The target is a predicted nucleic-acid-binding protein implicated in transcription termination, from the Terrabacteria group.

Target sequence: MKQTKPHLRTCLGCGLETEKRELVRIVRDPDGHVSVDPSGKRSGRGAYVCPKEACFESAIRKSRLGHALRAAVKEEDIERLRIEFEQVAGSDARFGSER

Starting minibinder sequence: QSPAEENEEFMAELLRELGLEDMAAEAEEAMESPALMAAFFRELARLIRRRSRSVGAAVRIGEDGDLVLTVTRDGVEYEFDMDDLAFIFDRLAQ

All structures and binding outcomes here are predictions from modelled target–binder complexes, not measurements.

## Variant 1: M31->K

With M31->K in the binder's second helix, the modelled interface deteriorates. The methionine packs against target G44 and R45 and makes a backbone hydrogen bond with G44. The lysine variant cannot be placed reliably, but a positive charge beside R45 is a plausible cause. The starting sequence remains the working design.

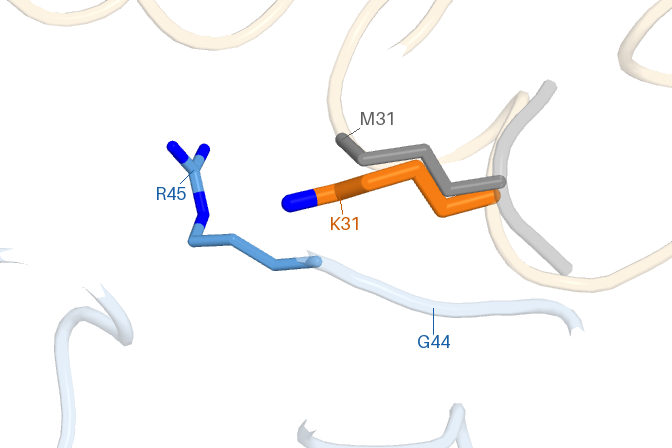
M31->K beside target G44 and R45, with the old side chain in gray, the new one in orange and target residues in blue. Throughout, dashed lines are the polar contacts of just the one model drawn; only those that persist from model to model count as bonds in the text.

## Variant 2: D83->E

D83->E, in the binder's fourth helix, ranks lower. The aspartate forms a salt bridge with target R25, hydrogen-bonds to the G46 backbone and to Y48, and packs against Y48. Glutamate keeps the charge yet leaves the pose uncertain, suggesting that this network cannot accommodate an extra methylene.

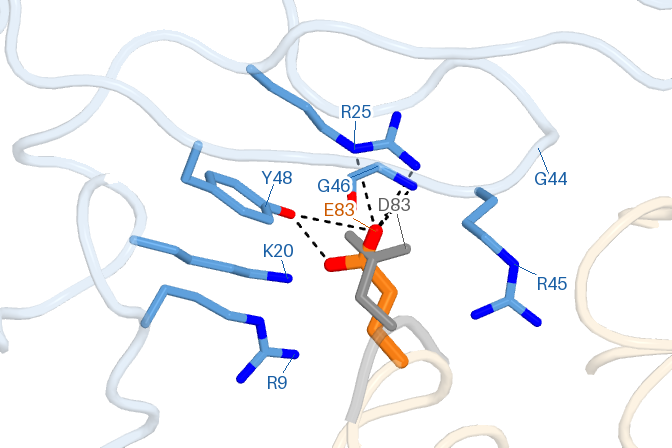
D83->E with target R25, G46, Y48 and their neighbors.

## Variant 3: D84->T

Predicted affinity is far lower with D84->T. This aspartate, also in the fourth helix, pairs with target R9. Threonine cannot form that salt bridge, which probably matters, although the model settles on no dependable pose.

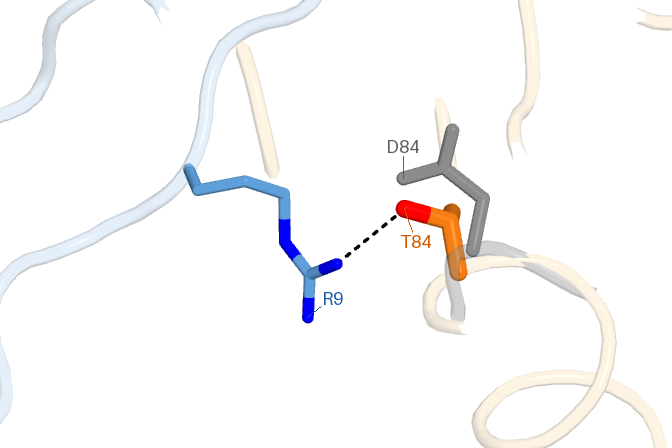
D84->T next to target R9.

## Variant 4: M31->F/D83->I

M31->F/D83->I comes out far behind in the prediction, with no trustworthy binding geometry. Phenylalanine puts a rigid ring where methionine lies against target G44 and R45. Isoleucine removes the carboxylate that engages R25, G46 and Y48. Either mutation could be responsible.

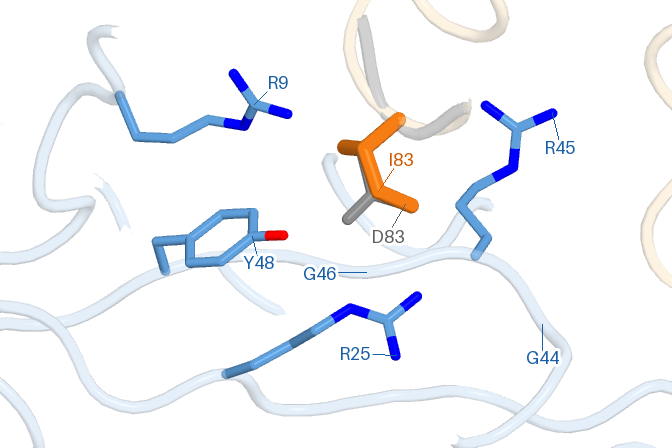
D83->I near target R25, G46 and Y48, with the variant laid onto the earlier design's pose.

## Variant 5: D90->W

The modelled interface deteriorates sharply with D90->W. Toward the end of the fourth helix, D90 forms salt bridges with target R45 and R70. Tryptophan can stack against arginine, but no convincing pose emerges here, so these arginines appear to prefer a compact countercharge.

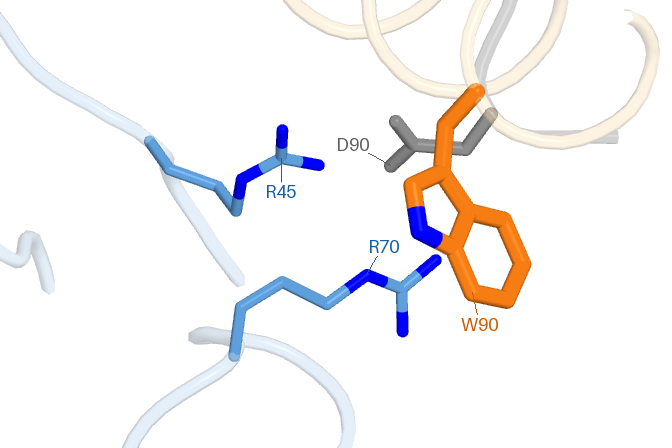
D90->W near target R45 and R70, with the variant laid onto the earlier design's pose.

## Variant 6: G75->N/E77->Y

G75->N/E77->Y ranks about level with the working design. The loop residue at binder position 75 keeps its backbone hydrogen bond to target Q3. In the third strand, tyrosine gives up the glutamate's contacts with target K2 and trades a hydrogen bond to T4 for packing, while binder E79 loses its hold on T4.

Backbone pairing with target Q3 and K5 survives, which may explain the tolerance. Neither mutation is kept.

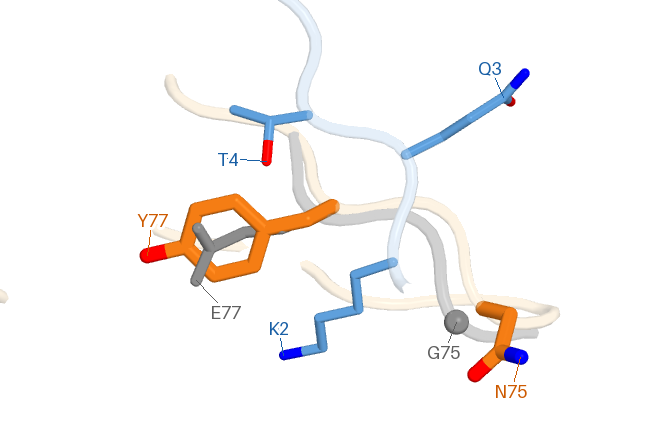
G75->N/E77->Y alongside target K2, Q3 and T4.

## Variant 7: P3->N

Predicted affinity is essentially unchanged by P3->N, at the start of the binder's first helix. Proline only grazes target L8 and E17, whereas the asparagine variant gains a backbone hydrogen bond to E17. Binder V68 and E79 stop packing on target H7, possibly offsetting the gain. The proline stays.

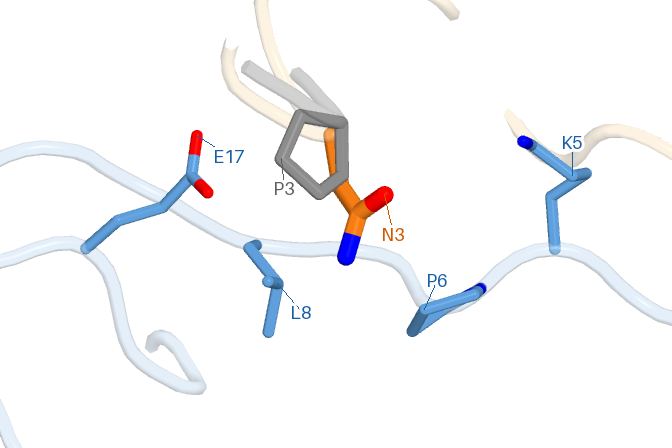
P3->N near target K5, P6, L8 and E17.

## Variant 8: E63->K

E63->K makes no real difference to the ranking. This binder loop glutamate has no lasting contact with the target, and lysine merely brushes target R21. Elsewhere, binder D84 gains a hydrogen bond to target H7, while D64 and D66 let go of target K41 and V68 leaves H7. The position looks peripheral, and the mutation is not adopted.

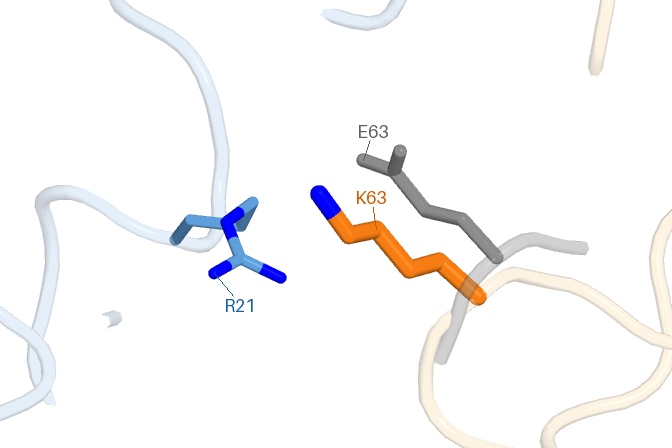
E63->K near target R21.

## Variant 9: Y78->E

Y78->E, in the binder's third strand, comes out behind in the prediction. Tyrosine packs against target K5, and although glutamate might be expected to pair with that lysine, the resulting complex is poorly defined. The shorter side chain may offer too little surface for packing.

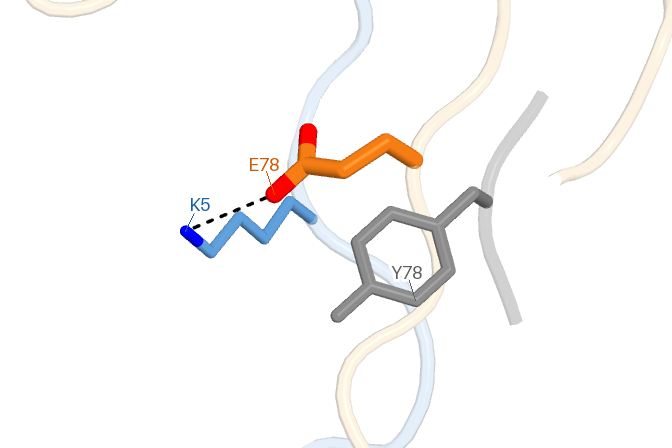
Y78->E beside target K5.

## Variant 10: E28->Y

The modelled interface holds roughly steady with E28->Y, in the second helix. A salt bridge with target R45 gives way to a glancing contact, and binder V68 again comes off target H7. This bridge seems dispensable, perhaps because binder D90 also pairs with R45. The working design is still the starting sequence.

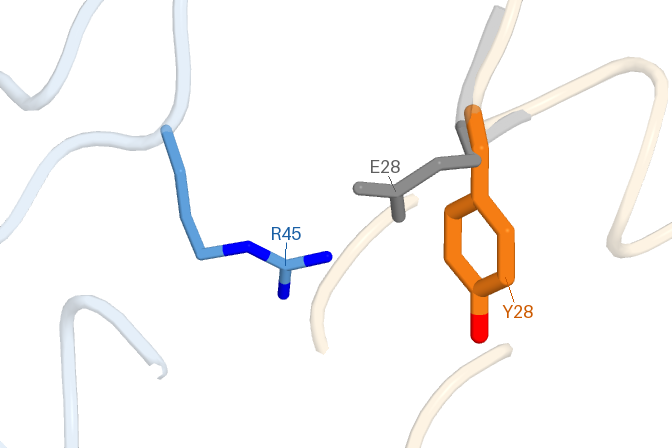
E28->Y beside target R45.

## Variant 11: A4->I/E32->M

A4->I/E32->M ties, more or less, with the working design. In the first helix, alanine hardly reaches target L8 and E17, while isoleucine packs against both and against R9. Methionine at binder position 32 rests on target P30, as glutamate does.

Binder E28 gains a salt bridge with target R28, and binder D81 a hydrogen bond to H7, but V68 and E79 lose their packing on H7. These changes may cancel, and the pair is not carried forward.

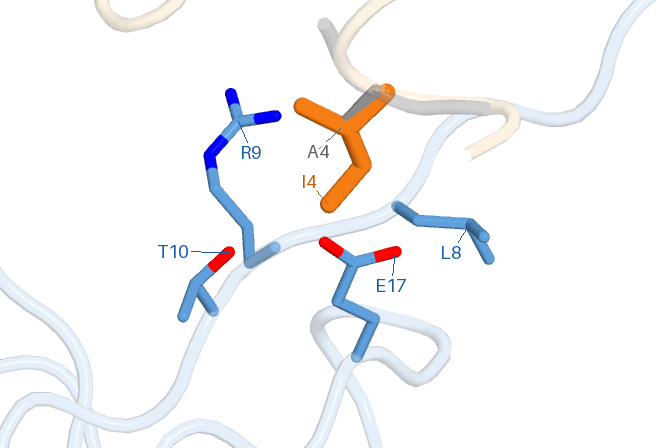
A4->I with target L8, R9, T10 and E17.

## Variant 12: A4->V

Predicted affinity is higher with A4->V. Valine turns alanine's marginal contact into packing against target L8 and E17, plausibly filling a small gap. Binder D84 gains a hydrogen bond to target H7 as V68 loses contact with it. Isoleucine also packs here, but its accompanying mutation prevents a clean comparison. This variant becomes the working design.

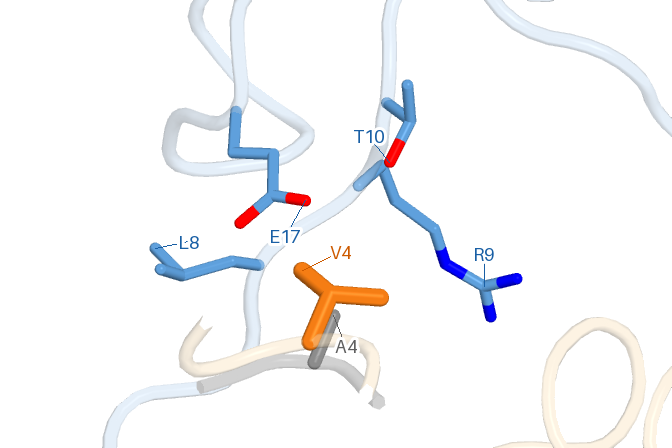
A4->V with target L8, R9, T10 and E17.

## Variant 13: V4->H/P34->S

V4->H/P34->S ranks far lower, and its placement on the target is unreliable. Histidine brings a larger, polar ring to the spot where valine meets target L8 and E17. Serine replaces a third-helix proline that only skims target S43 but may help set the binder's local shape. Their effects cannot be separated.

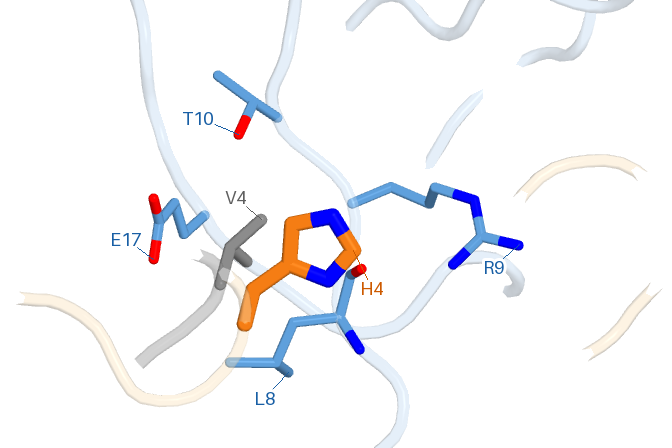
V4->H with target L8, R9, T10 and E17.

## Variant 14: E79->L

The modelled interface improves greatly with E79->L, in the third strand. In the working design glutamate packs only on target T4, whereas leucine covers both T4 and H7. A nonpolar side chain probably suits the threonine methyl and histidine ring, and avoids the cost of partly burying a charge.

Binder N7 gains a hydrogen bond to target K5, and binder E77 now packs on T4, though D64 loses its salt bridge with target K20. L79 joins V4 in the working design.

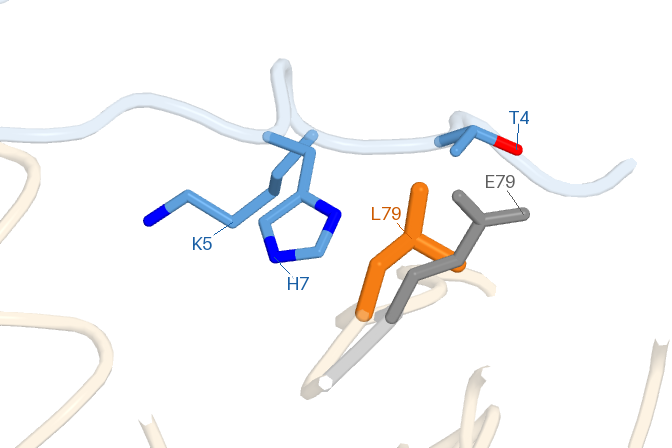
E79->L against target T4, K5 and H7.

## Variant 15: D81->L/D83->E

With D81->L/D83->E, predicted affinity is far lower and no clear pose is found. Binder D81, in the loop before the fourth helix, packs on target H7 and forms salt bridges with R9 and K20, which leucine cannot do. D83->E already ranks lower alone on the starting sequence, so the share due to D81->L is uncertain.

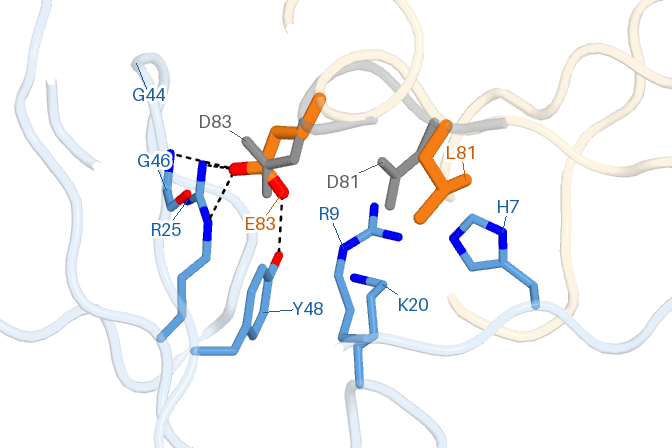
D81->L/D83->E among target H7, R9, K20, R25, G46 and Y48.

## Variant 16: M31->E/D90->S

M31->E/D90->S falls far behind in the prediction. Glutamate gains a salt bridge with target R45 and a backbone hydrogen bond with G44, but loses methionine's packing on G44. Serine reduces the D90 salt bridge with R45 to a hydrogen bond.

Binder E28 also loses R45, and D83 stops packing on target G46. New contacts from binder E32 to target P30 and from D66 to K41 apparently do not compensate. Neither mutation can be singled out.

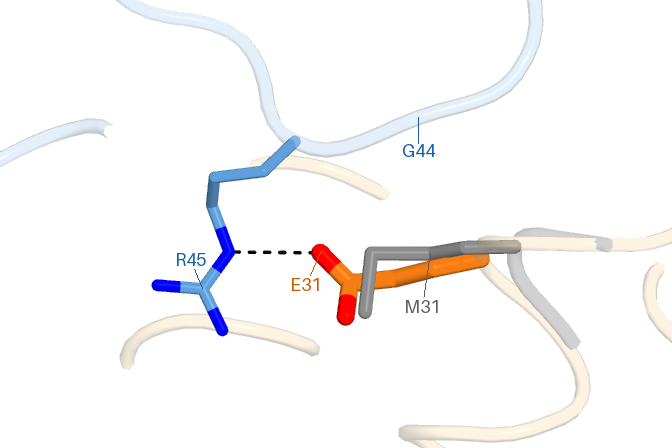
M31->E beside target G44 and R45.

## Variant 17: E63->Q/A86->E

E63->Q/A86->E ranks lower. Binder position 63 stays out of steady contact with the target. In the fourth helix, alanine is at the edge of contact with target R45, while glutamate packs against it and forms a salt bridge. The contacts do not explain the decline, though another acid among those already near R45 may be unfavorable.

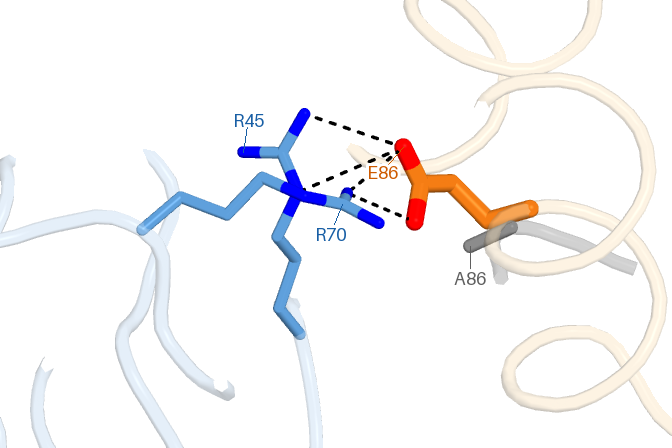
A86->E near target R45 and R70.

## Variant 18: G75->N/Y78->R

G75->N/Y78->R comes out ahead in the prediction. Asparagine preserves the backbone hydrogen bond with target Q3. Arginine packs on target K5 as tyrosine does, despite bringing like charges together, and binder N7 loses its contacts with K5.

The gain is not evident from these contacts, and neither mutation is tested alone. Taken with Y78->E, it suggests that packing surface matters more at position 78 than opposite charge. Both mutations are kept.

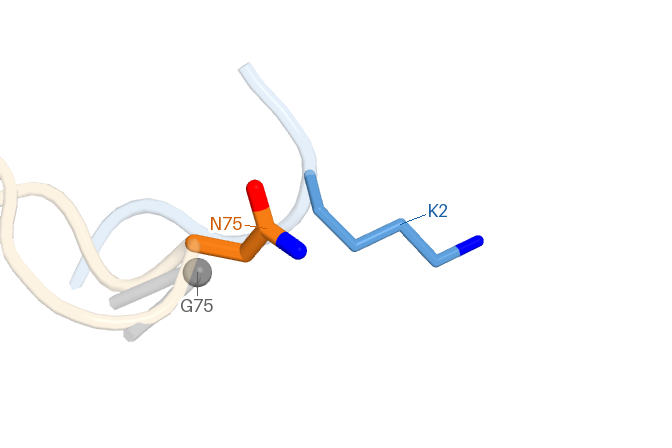
G75->N near target K2.

## What the predictions favor

The best design overall carries A4->V/G75->N/Y78->R/E79->L. It ranks far higher than the starting design, and its interface is predicted with confidence.

Final sequence: QSPVEENEEFMAELLRELGLEDMAAEAEEAMESPALMAAFFRELARLIRRRSRSVGAAVRIGEDGDLVLTVTRDNVERLFDMDDLAFIFDRLAQ

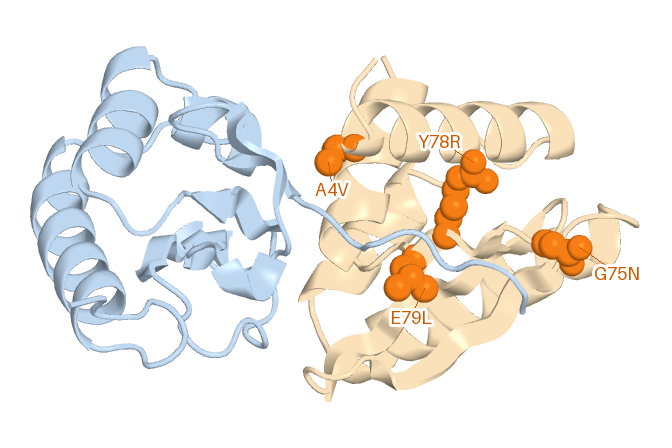
The whole final complex, with the target in pale blue, the binder in pale orange and side chains that differ from the start as orange spheres.

Against the target's basic surface, the predictions favor well-placed aspartates. Binder D83 meets target R25, G46 and Y48, where even glutamate ranks lower. D84 pairs with R9, and D90 with R45 and R70. D81 engages R9 and K20, though its contribution is not isolated. Methionine is the preferred residue among those tried at binder position 31, against target G44 and R45.

Along the target's N-terminal stretch, they favor backbone pairing from binder positions 75 and 77 to target Q3 and K5, supported by nonpolar packing. Leucine at 79, over target T4 and H7, gives the largest predicted gain, and valine at 4 suits target L8 and E17. Position 78 appears to need a side chain large enough to lie against K5. Binder positions 3, 28 and 63 tolerate the single mutations tried.

The predictions argue against replacing the anchoring aspartates, putting charge at position 31, or adding an acid simply because a lysine or arginine is nearby. Variants with a new glutamate beside target K5 or R45 all rank lower, even when a salt bridge forms.